# Side-chain swaps in a minibinder for an archaeal EVE domain

Our target is an EVE domain-containing protein from Archaea: MRYFVLNTDKRYVPGAEEAMIKNKKASAYGSRAHQIDRLRENDRIFLYSNERGIIVRGTAKGKFKEKEFTDKFHDVYDEHYMELKNFENISYNPITHEELKNITGITPSQTLIQLPDEKVAEEIWGAFSGRTK

Our starting binder has 80 residues: MSISKKFRKMDREFNKWLKKEKPEAYEKLKKAFEKNPNLGIVDDDDDDDDDLQLYFFDDAEEMLSLTPEEILEKALKLIQ

Here is the predicted structure of the unmutated complex.
């Protein structure tokens, strides 16, 4: 089982994180869009917000797709995206960046990172149950 | 041409060059990618030699600015 952390990169694409949550997808944009192409069906994906930490988990559904994304300022970006099933949102009680660093030793500075330790990643995956309330 | 299309074209050209001109480096990188998938992925097609997809370039524009030799040099430094 493969586990990934996607940095939503709010600083470069206004509204991207909100669109990912609203439409239940993992996305990357512009010159970083190709990073989504690594994903395969049934990969497990965490969405990571620089401000909050891990806010979402989901399972990759099908193959990645390509489209144009238009932000609220009418700027247009190439978007690659993966639709997610079993989507769970813990934005109101996120797994913070410090918690993630303590568990994994990783700070997600790249667009998309595979977690190297499957056992540790499964611990993070399971922690969502305790945060739904 | 979109950046995604330019990246895919460069990736194909790099793999063609690598397999032809640097086959020992190709095998070294393939083994390294199997151990560290954050560097890249080995794309296993049924009928062809595996292609290496270089994901250590977070920004595709960096890769697009390099020659095949420069791409290989960066990849080899990362697997040291």
């Amino acid at each position: 089982m493969r586990y990934f952390v996607l940095n939503t990169d709010k600083r470069y694409v206004p509204g991207a994180e909100e669109a990912m949550i609203k439409n239940k997808k993992a996305s990357a944009y512009g010159s970083r869009a190709h990073q989504i192409d690594r994903l395969r069906e049934n990969d497990r994906i965490f969405l990571y917000s620089n401000e909050r930490g891990i806010i979402v988990r989901g399972t990759a559904k099908g193959k990645f797709k390509e489209k144009e994304f238009t932000d609220k300022f009418h700027d247009v970006y190439d978007e690659h995206y993966m639709e997610l099933k079993n989507f769970e949102n813990i934005s109101y009680n996120p797994i913070t960046h410090e918690e993630l660093k303590n568990i994994t030793g990783i700070t997600p500075s790249q667009t998309l990172i595979q977690l190297p330790d499957e056992k540790v990643a499964e611990e993070i995956w399971g922690a969502f149950s305790g945060r739904t309330k | 041409m979109s950046i995604s299309k330019k990246f895919r074209k460069m990736d194909r050209e790099f793999n063609k060059w690598l397999k032809k001109e640097k086959p020992e480096a190709y095998e070294k990188l393939k083994k390294a990618f199997e151990k560290n998938p954050n560097l890249g992925i080995v794309d296993d097609d049924d009928d062809d030699d595996d292609d290496l997809q270089l994901y250590f370039f977070d920004d595709a524009e960096e890769m697009l600015s390099l020659t095949p030799e420069e791409i290989l040099e960066k990849a080899l430094k990362l697997i040291q």

The site centres on a short target helix carrying Arg32, His34, Gln35, Asp37 and Arg38, with Ser31 just before it and the stretch from Gln110 to Gln114 alongside. The binder meets it with its first helix, a loop around position 38, and positions 55 to 61. Every structure and outcome we discuss is computed, and none comes from an assay. Each candidate is compared with the baseline, the best design so far.

## E61T

With E61T, predicted affinity rises, and the swap enters the baseline. Glu61, in the binder's third helix, rests against target Ser31, whereas the shorter, neutral threonine only grazes it. The contacts do not explain the gain.

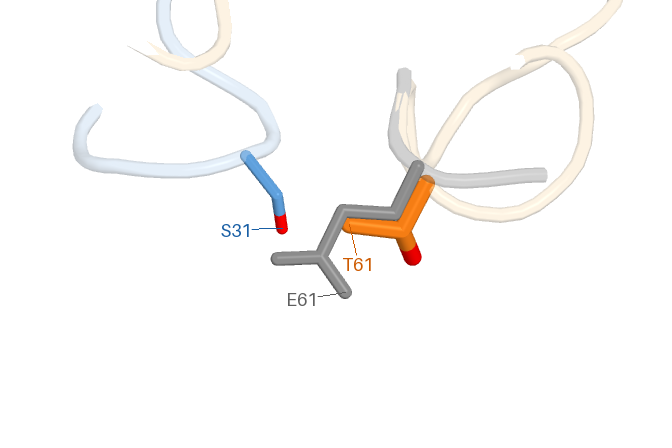
E61T beside target Ser31, with the old side chain gray, the new one orange and the target's residues blue. In every panel, a dashed line is a polar contact in that particular model; the text follows the consensus of the predictions, so the two can differ.

## I3L, S4T and N38Y

This candidate is predicted to bind far more weakly. Binder positions 3 and 4 keep their contacts with target Ser31 and His80. Binder Asn38, however, hydrogen-bonds to target Arg38 and the Gln114 backbone, while tyrosine only leans on Ile113. I suspect those lost bonds, though the three swaps are not separated.

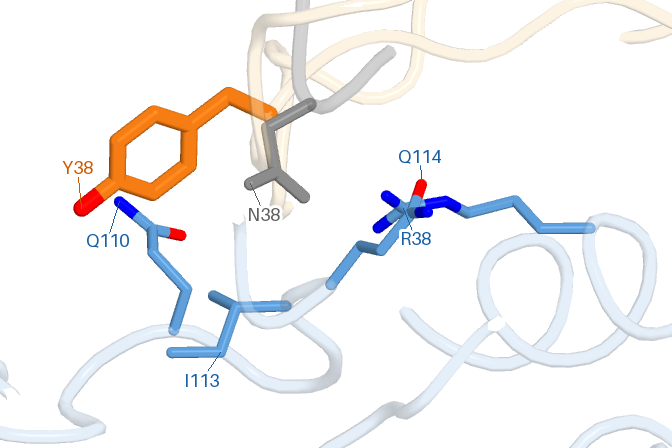
N38Y with target Arg38, Gln110, Ile113 and Gln114.

## F7Y, I41T and D59Q

Computed binding goes down sharply, and the complex has no reliable pose. In the baseline, binder Phe7 lies against target His34, Ile41 against target Arg38, and Asp59 forms a salt bridge with target Arg32. Removing that negative charge is a plausible cause, but we cannot single it out.

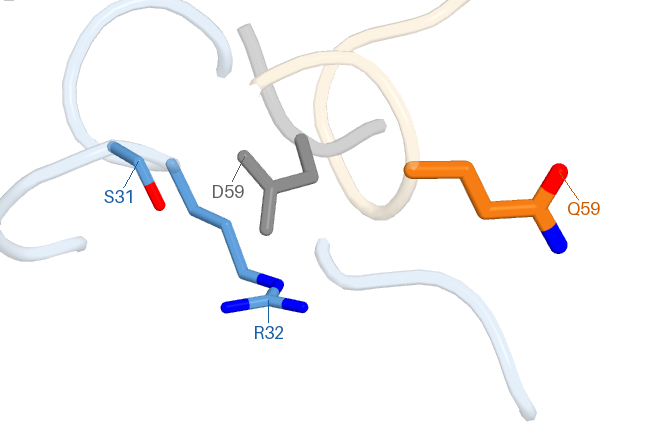
D59Q laid onto the earlier pose, with target Ser31 and Arg32.

## D44Y

D44Y leaves predicted affinity about level, so the baseline stands. Neither aspartate nor tyrosine makes lasting contact with the target from this binder loop, which may be why such different chemistry matters so little.

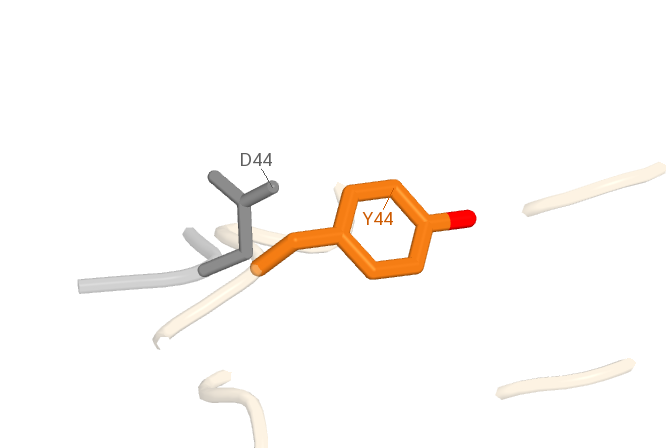
D44Y, with no target residue close enough to draw.

## F57L

The predicted effect of F57L is negative. Binder Phe57 hydrogen-bonds through its backbone to target His34 and Gln35, but Leu57 only brushes them. Leucine has the same backbone groups, so the ring probably helps hold the loop in position.

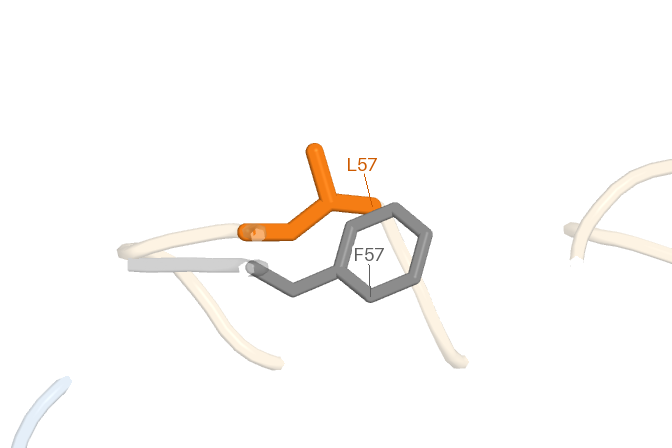
F57L, with no target residue near enough to be shown.

## P37D, N38Q and A60S

These swaps come out far behind in the prediction, with no trustworthy placement of the binder. Its Pro37 and Asn38 normally engage target Arg38 and Gln114, while Ala60 shares a backbone hydrogen bond with target Ser31. Losing proline's rigidity, lengthening the amide or adding a hydroxyl could each disturb the fit.

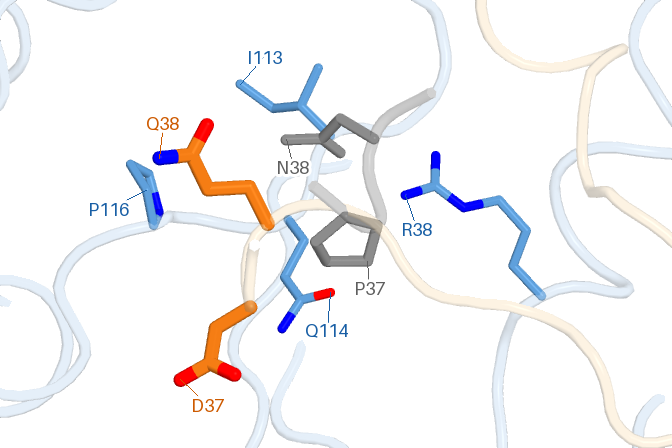
N38Q and P37D laid onto the earlier pose, with target Arg38, Ile113, Gln114 and Pro116.

## F7W

The F7W candidate is predicted to bind more tightly and becomes the baseline. Like phenylalanine, tryptophan in the binder's first helix sits against target His34, and now binder Ser4 presses on that histidine too. The broader ring likely gives His34 a snugger surface.

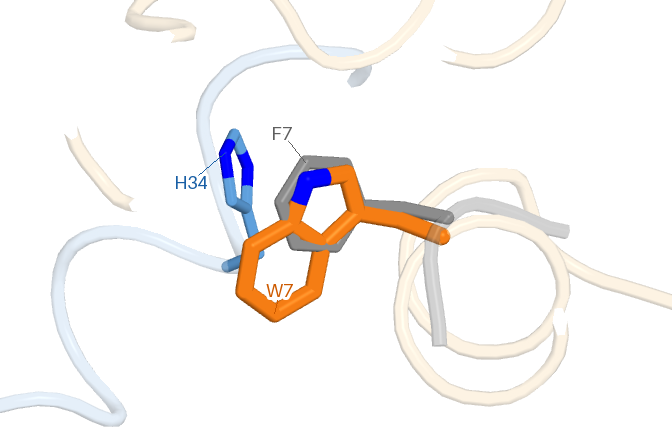
F7W against target His34.

## D44Y with Trp7 in place

On the new baseline, D44Y makes no appreciable difference to computed binding and is not kept. Binder position 44 still has no stable target partner. Binder Ile41 loses its contact with target Arg38, at no evident cost.

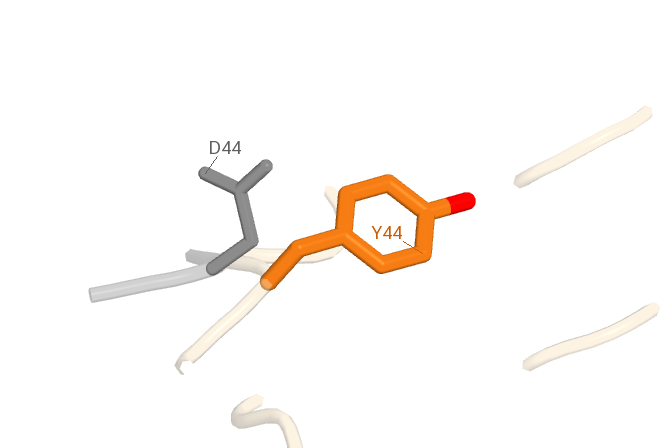
D44Y, again with no target residue within drawing range.

## W7N, I41E and D59L

Predicted affinity falls steeply, and the binder's position becomes uncertain. The swaps remove the ring beside target His34, put a charge on the hydrophobic contact with target Arg38, and take away an acid facing target Arg32. Whatever Glu41 might offer the arginine, it does not rescue the combination.

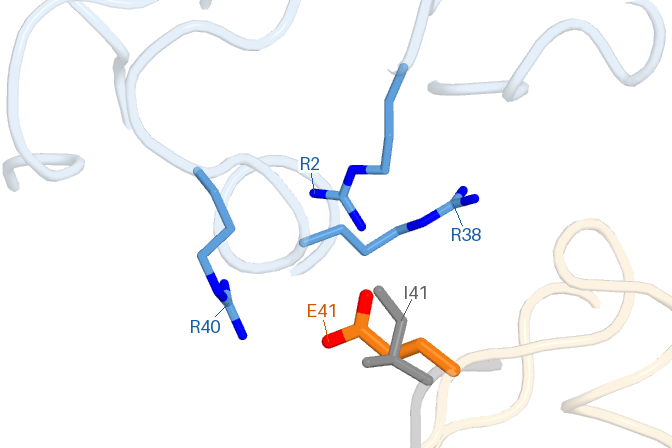
I41E laid onto the earlier pose, with target Arg2, Arg38 and Arg40.

## D58E

With D58E, computed binding goes down. Yet binder Glu58 keeps what aspartate has: a salt bridge to target Arg32, hydrogen bonds to Thr111, and contact with Gln110. The partners do not explain the loss; perhaps the longer, more flexible side chain reaches them less comfortably.

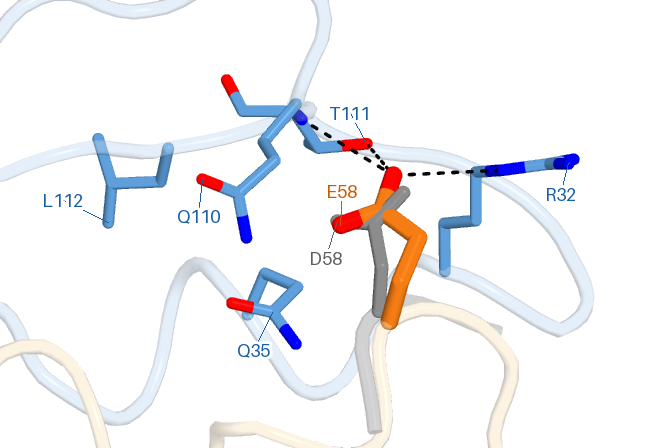
D58E among target Arg32, Gln35, Gln110, Thr111 and Leu112.

## N38S

N38S comes out behind in the prediction. Binder Asn38 reaches target Arg38, Ile113 and Gln114, whereas serine only skims Gln114, apparently too short to replace the amide. Binder Phe57 also loses its bond to target His34. New hydrogen bonds from binder Tyr55 and Phe56 do not make up the difference.

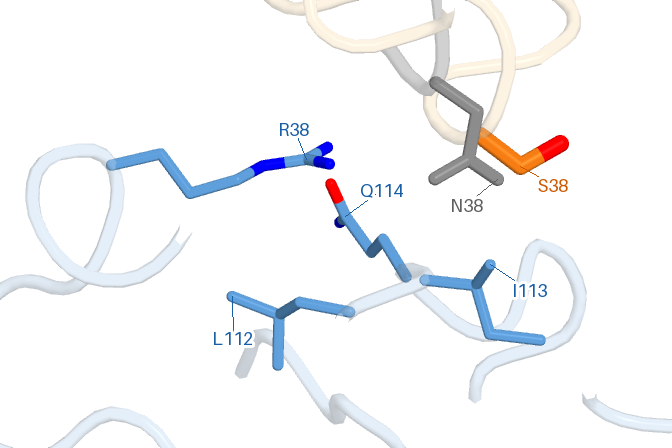
N38S with target Arg38, Leu112, Ile113 and Gln114.

## F56V

F56V has a strongly negative predicted effect. Binder Phe56 and its replacement both make only glancing contact with target Gln110, although binder Ser4 stops resting against target His34. So large a loss suggests that the ring supports the binder's own structure, and a small, branched valine cannot stand in for it.

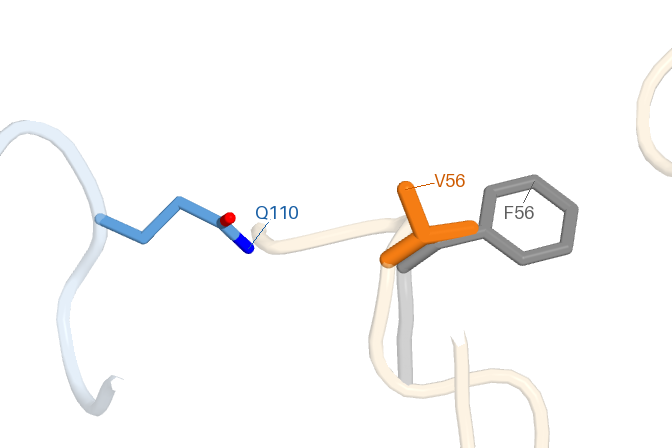
F56V near target Gln110.

## S4N

With S4N, the binder is predicted to bind more weakly. Its Ser4 fits against target His34 and hydrogen-bonds to His80. Asparagine instead bonds to the target backbone at Gly30 and His34 and merely touches His80. The new bonds bring no net benefit, possibly because this spot suits a smaller side chain.

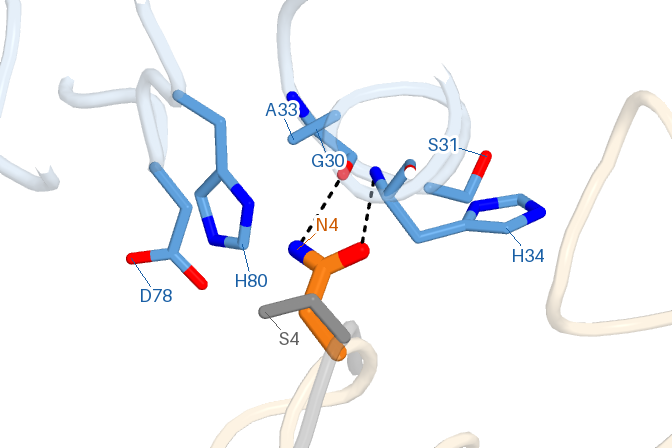
S4N with target Gly30, Ser31, His34 and His80.

## F57Y, D59W and A60F

The predicted effect is severely negative, and no dependable pose emerges. All three binder positions become larger where the backbone runs close to target Ser31, His34 and Gln35, and the Asp59 charge facing target Arg32 disappears. Crowding and lost charge are both reasonable explanations.

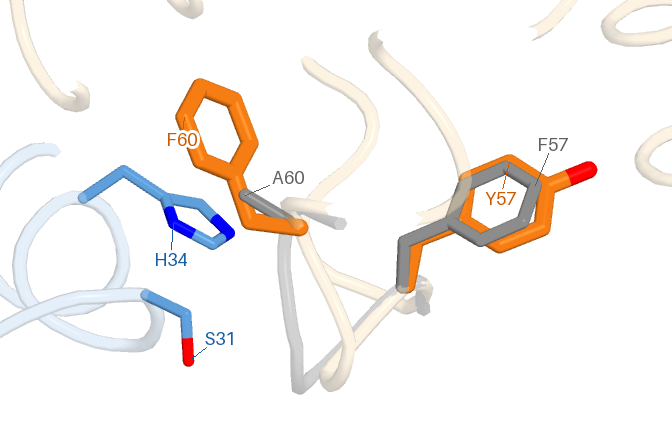
F57Y and A60F with target Ser31 and His34.

## R8H, M10K and D44Y

This candidate comes out ahead in the prediction, and all three swaps join the baseline. Binder Arg8, initially paired with target Glu66, by now forms a salt bridge with target Asp37. His8 replaces that with a hydrogen bond and close contact. Binder positions 10 and 44 have no persistent target partners before or after.

Elsewhere, binder Ser4 trades its bond to target His80 for one to the His34 backbone, and binder Asn38 loses its bond to target Arg38. Since D44Y alone has been neutral, the helix swaps seem likelier contributors, but neither is isolated.

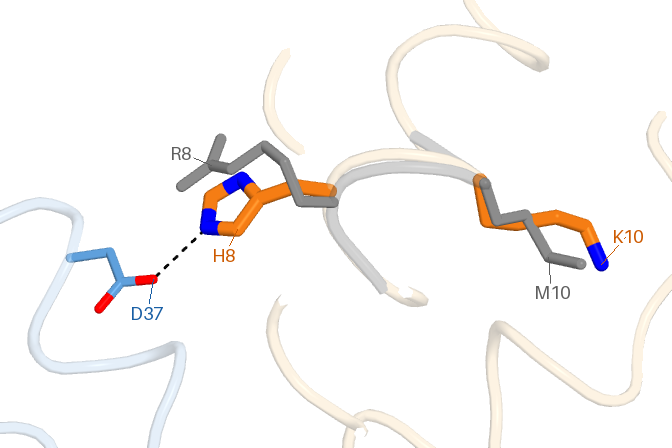
R8H and M10K, with target Asp37.

## T61E

Computed binding holds roughly steady with T61E, and we keep threonine. Restoring the binder's glutamate restores the fuller contact with target Ser31. Threonine's earlier advantage therefore seems to depend on the rest of the design.

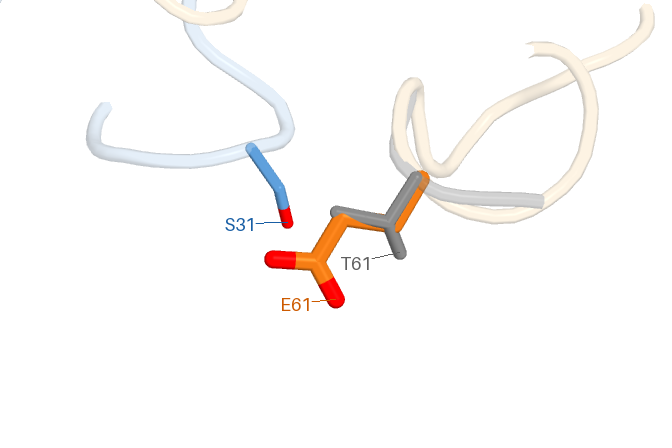
T61E beside target Ser31.

## K6Q, H8R and T61E

Together these swaps leave predicted affinity essentially unchanged, so the baseline stays. Binder position 6 remains without a steady partner, Arg8 regains its salt bridge to target Asp37, and Glu61 settles against target Ser31. Binder Asn38 recovers its bond to target Arg38, while Pro37 loses its own and Ser4 loses its close fit against target His34. Histidine at position 8 thus does not look essential.

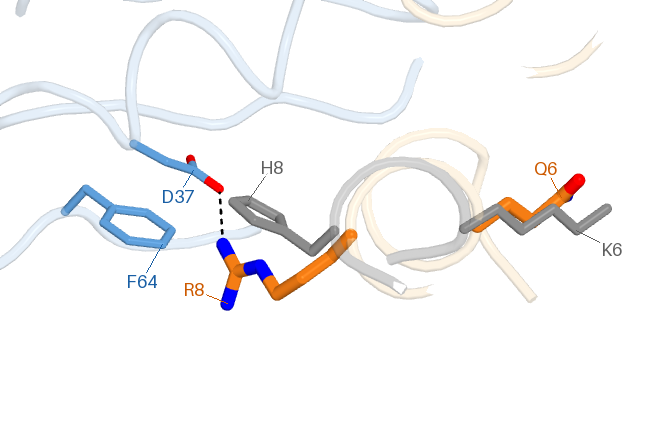
H8R and K6Q, with target Asp37 and Phe64.

## What this target wants

The best design carries F7W, R8H, M10K, D44Y and E61T: MSISKKWHKKDREFNKWLKKEKPEAYEKLKKAFEKNPNLGIVDYDDDDDDDLQLYFFDDATEMLSLTPEEILEKALKLIQ

It is predicted to bind far more tightly than the starting binder, with a confidently modelled interface.

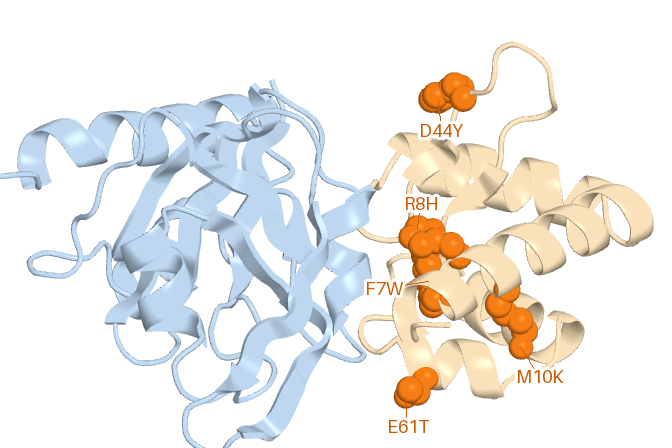
The whole final complex, with the target pale blue, the binder pale orange and side chains that differ from the start as orange spheres.

The predictions favor a broad aromatic ring at binder position 7 against target His34, with a small serine at position 4. Position 8 can meet target Asp37 with histidine or arginine. Asparagine at binder position 38 suits target Ile113 and Gln114, flanked in the best design by Pro37 and Ile41, which contact target Arg38.

Binder positions 55 to 60 carry much of the interface. Tyr55 lies along the target helix, and phenylalanines at 56 and 57 appear to shape the loop. Asp58 and Asp59 answer the positive charge of target Arg32, while Ala60 sits close to Ser31 and His34. Support for Pro37, Ile41, Asp59 and Ala60 comes only from contacts and combined swaps, and Tyr55 is never varied.

The predictions argue against shrinking the rings at 56 and 57, lengthening Asp58, shortening Asn38, or combining loss of Asp59 with other interface changes. Binder positions 44 and 61 look more forgiving. Above all, they favor preserving the shape of the loop, even at residues whose side chains hardly meet the target.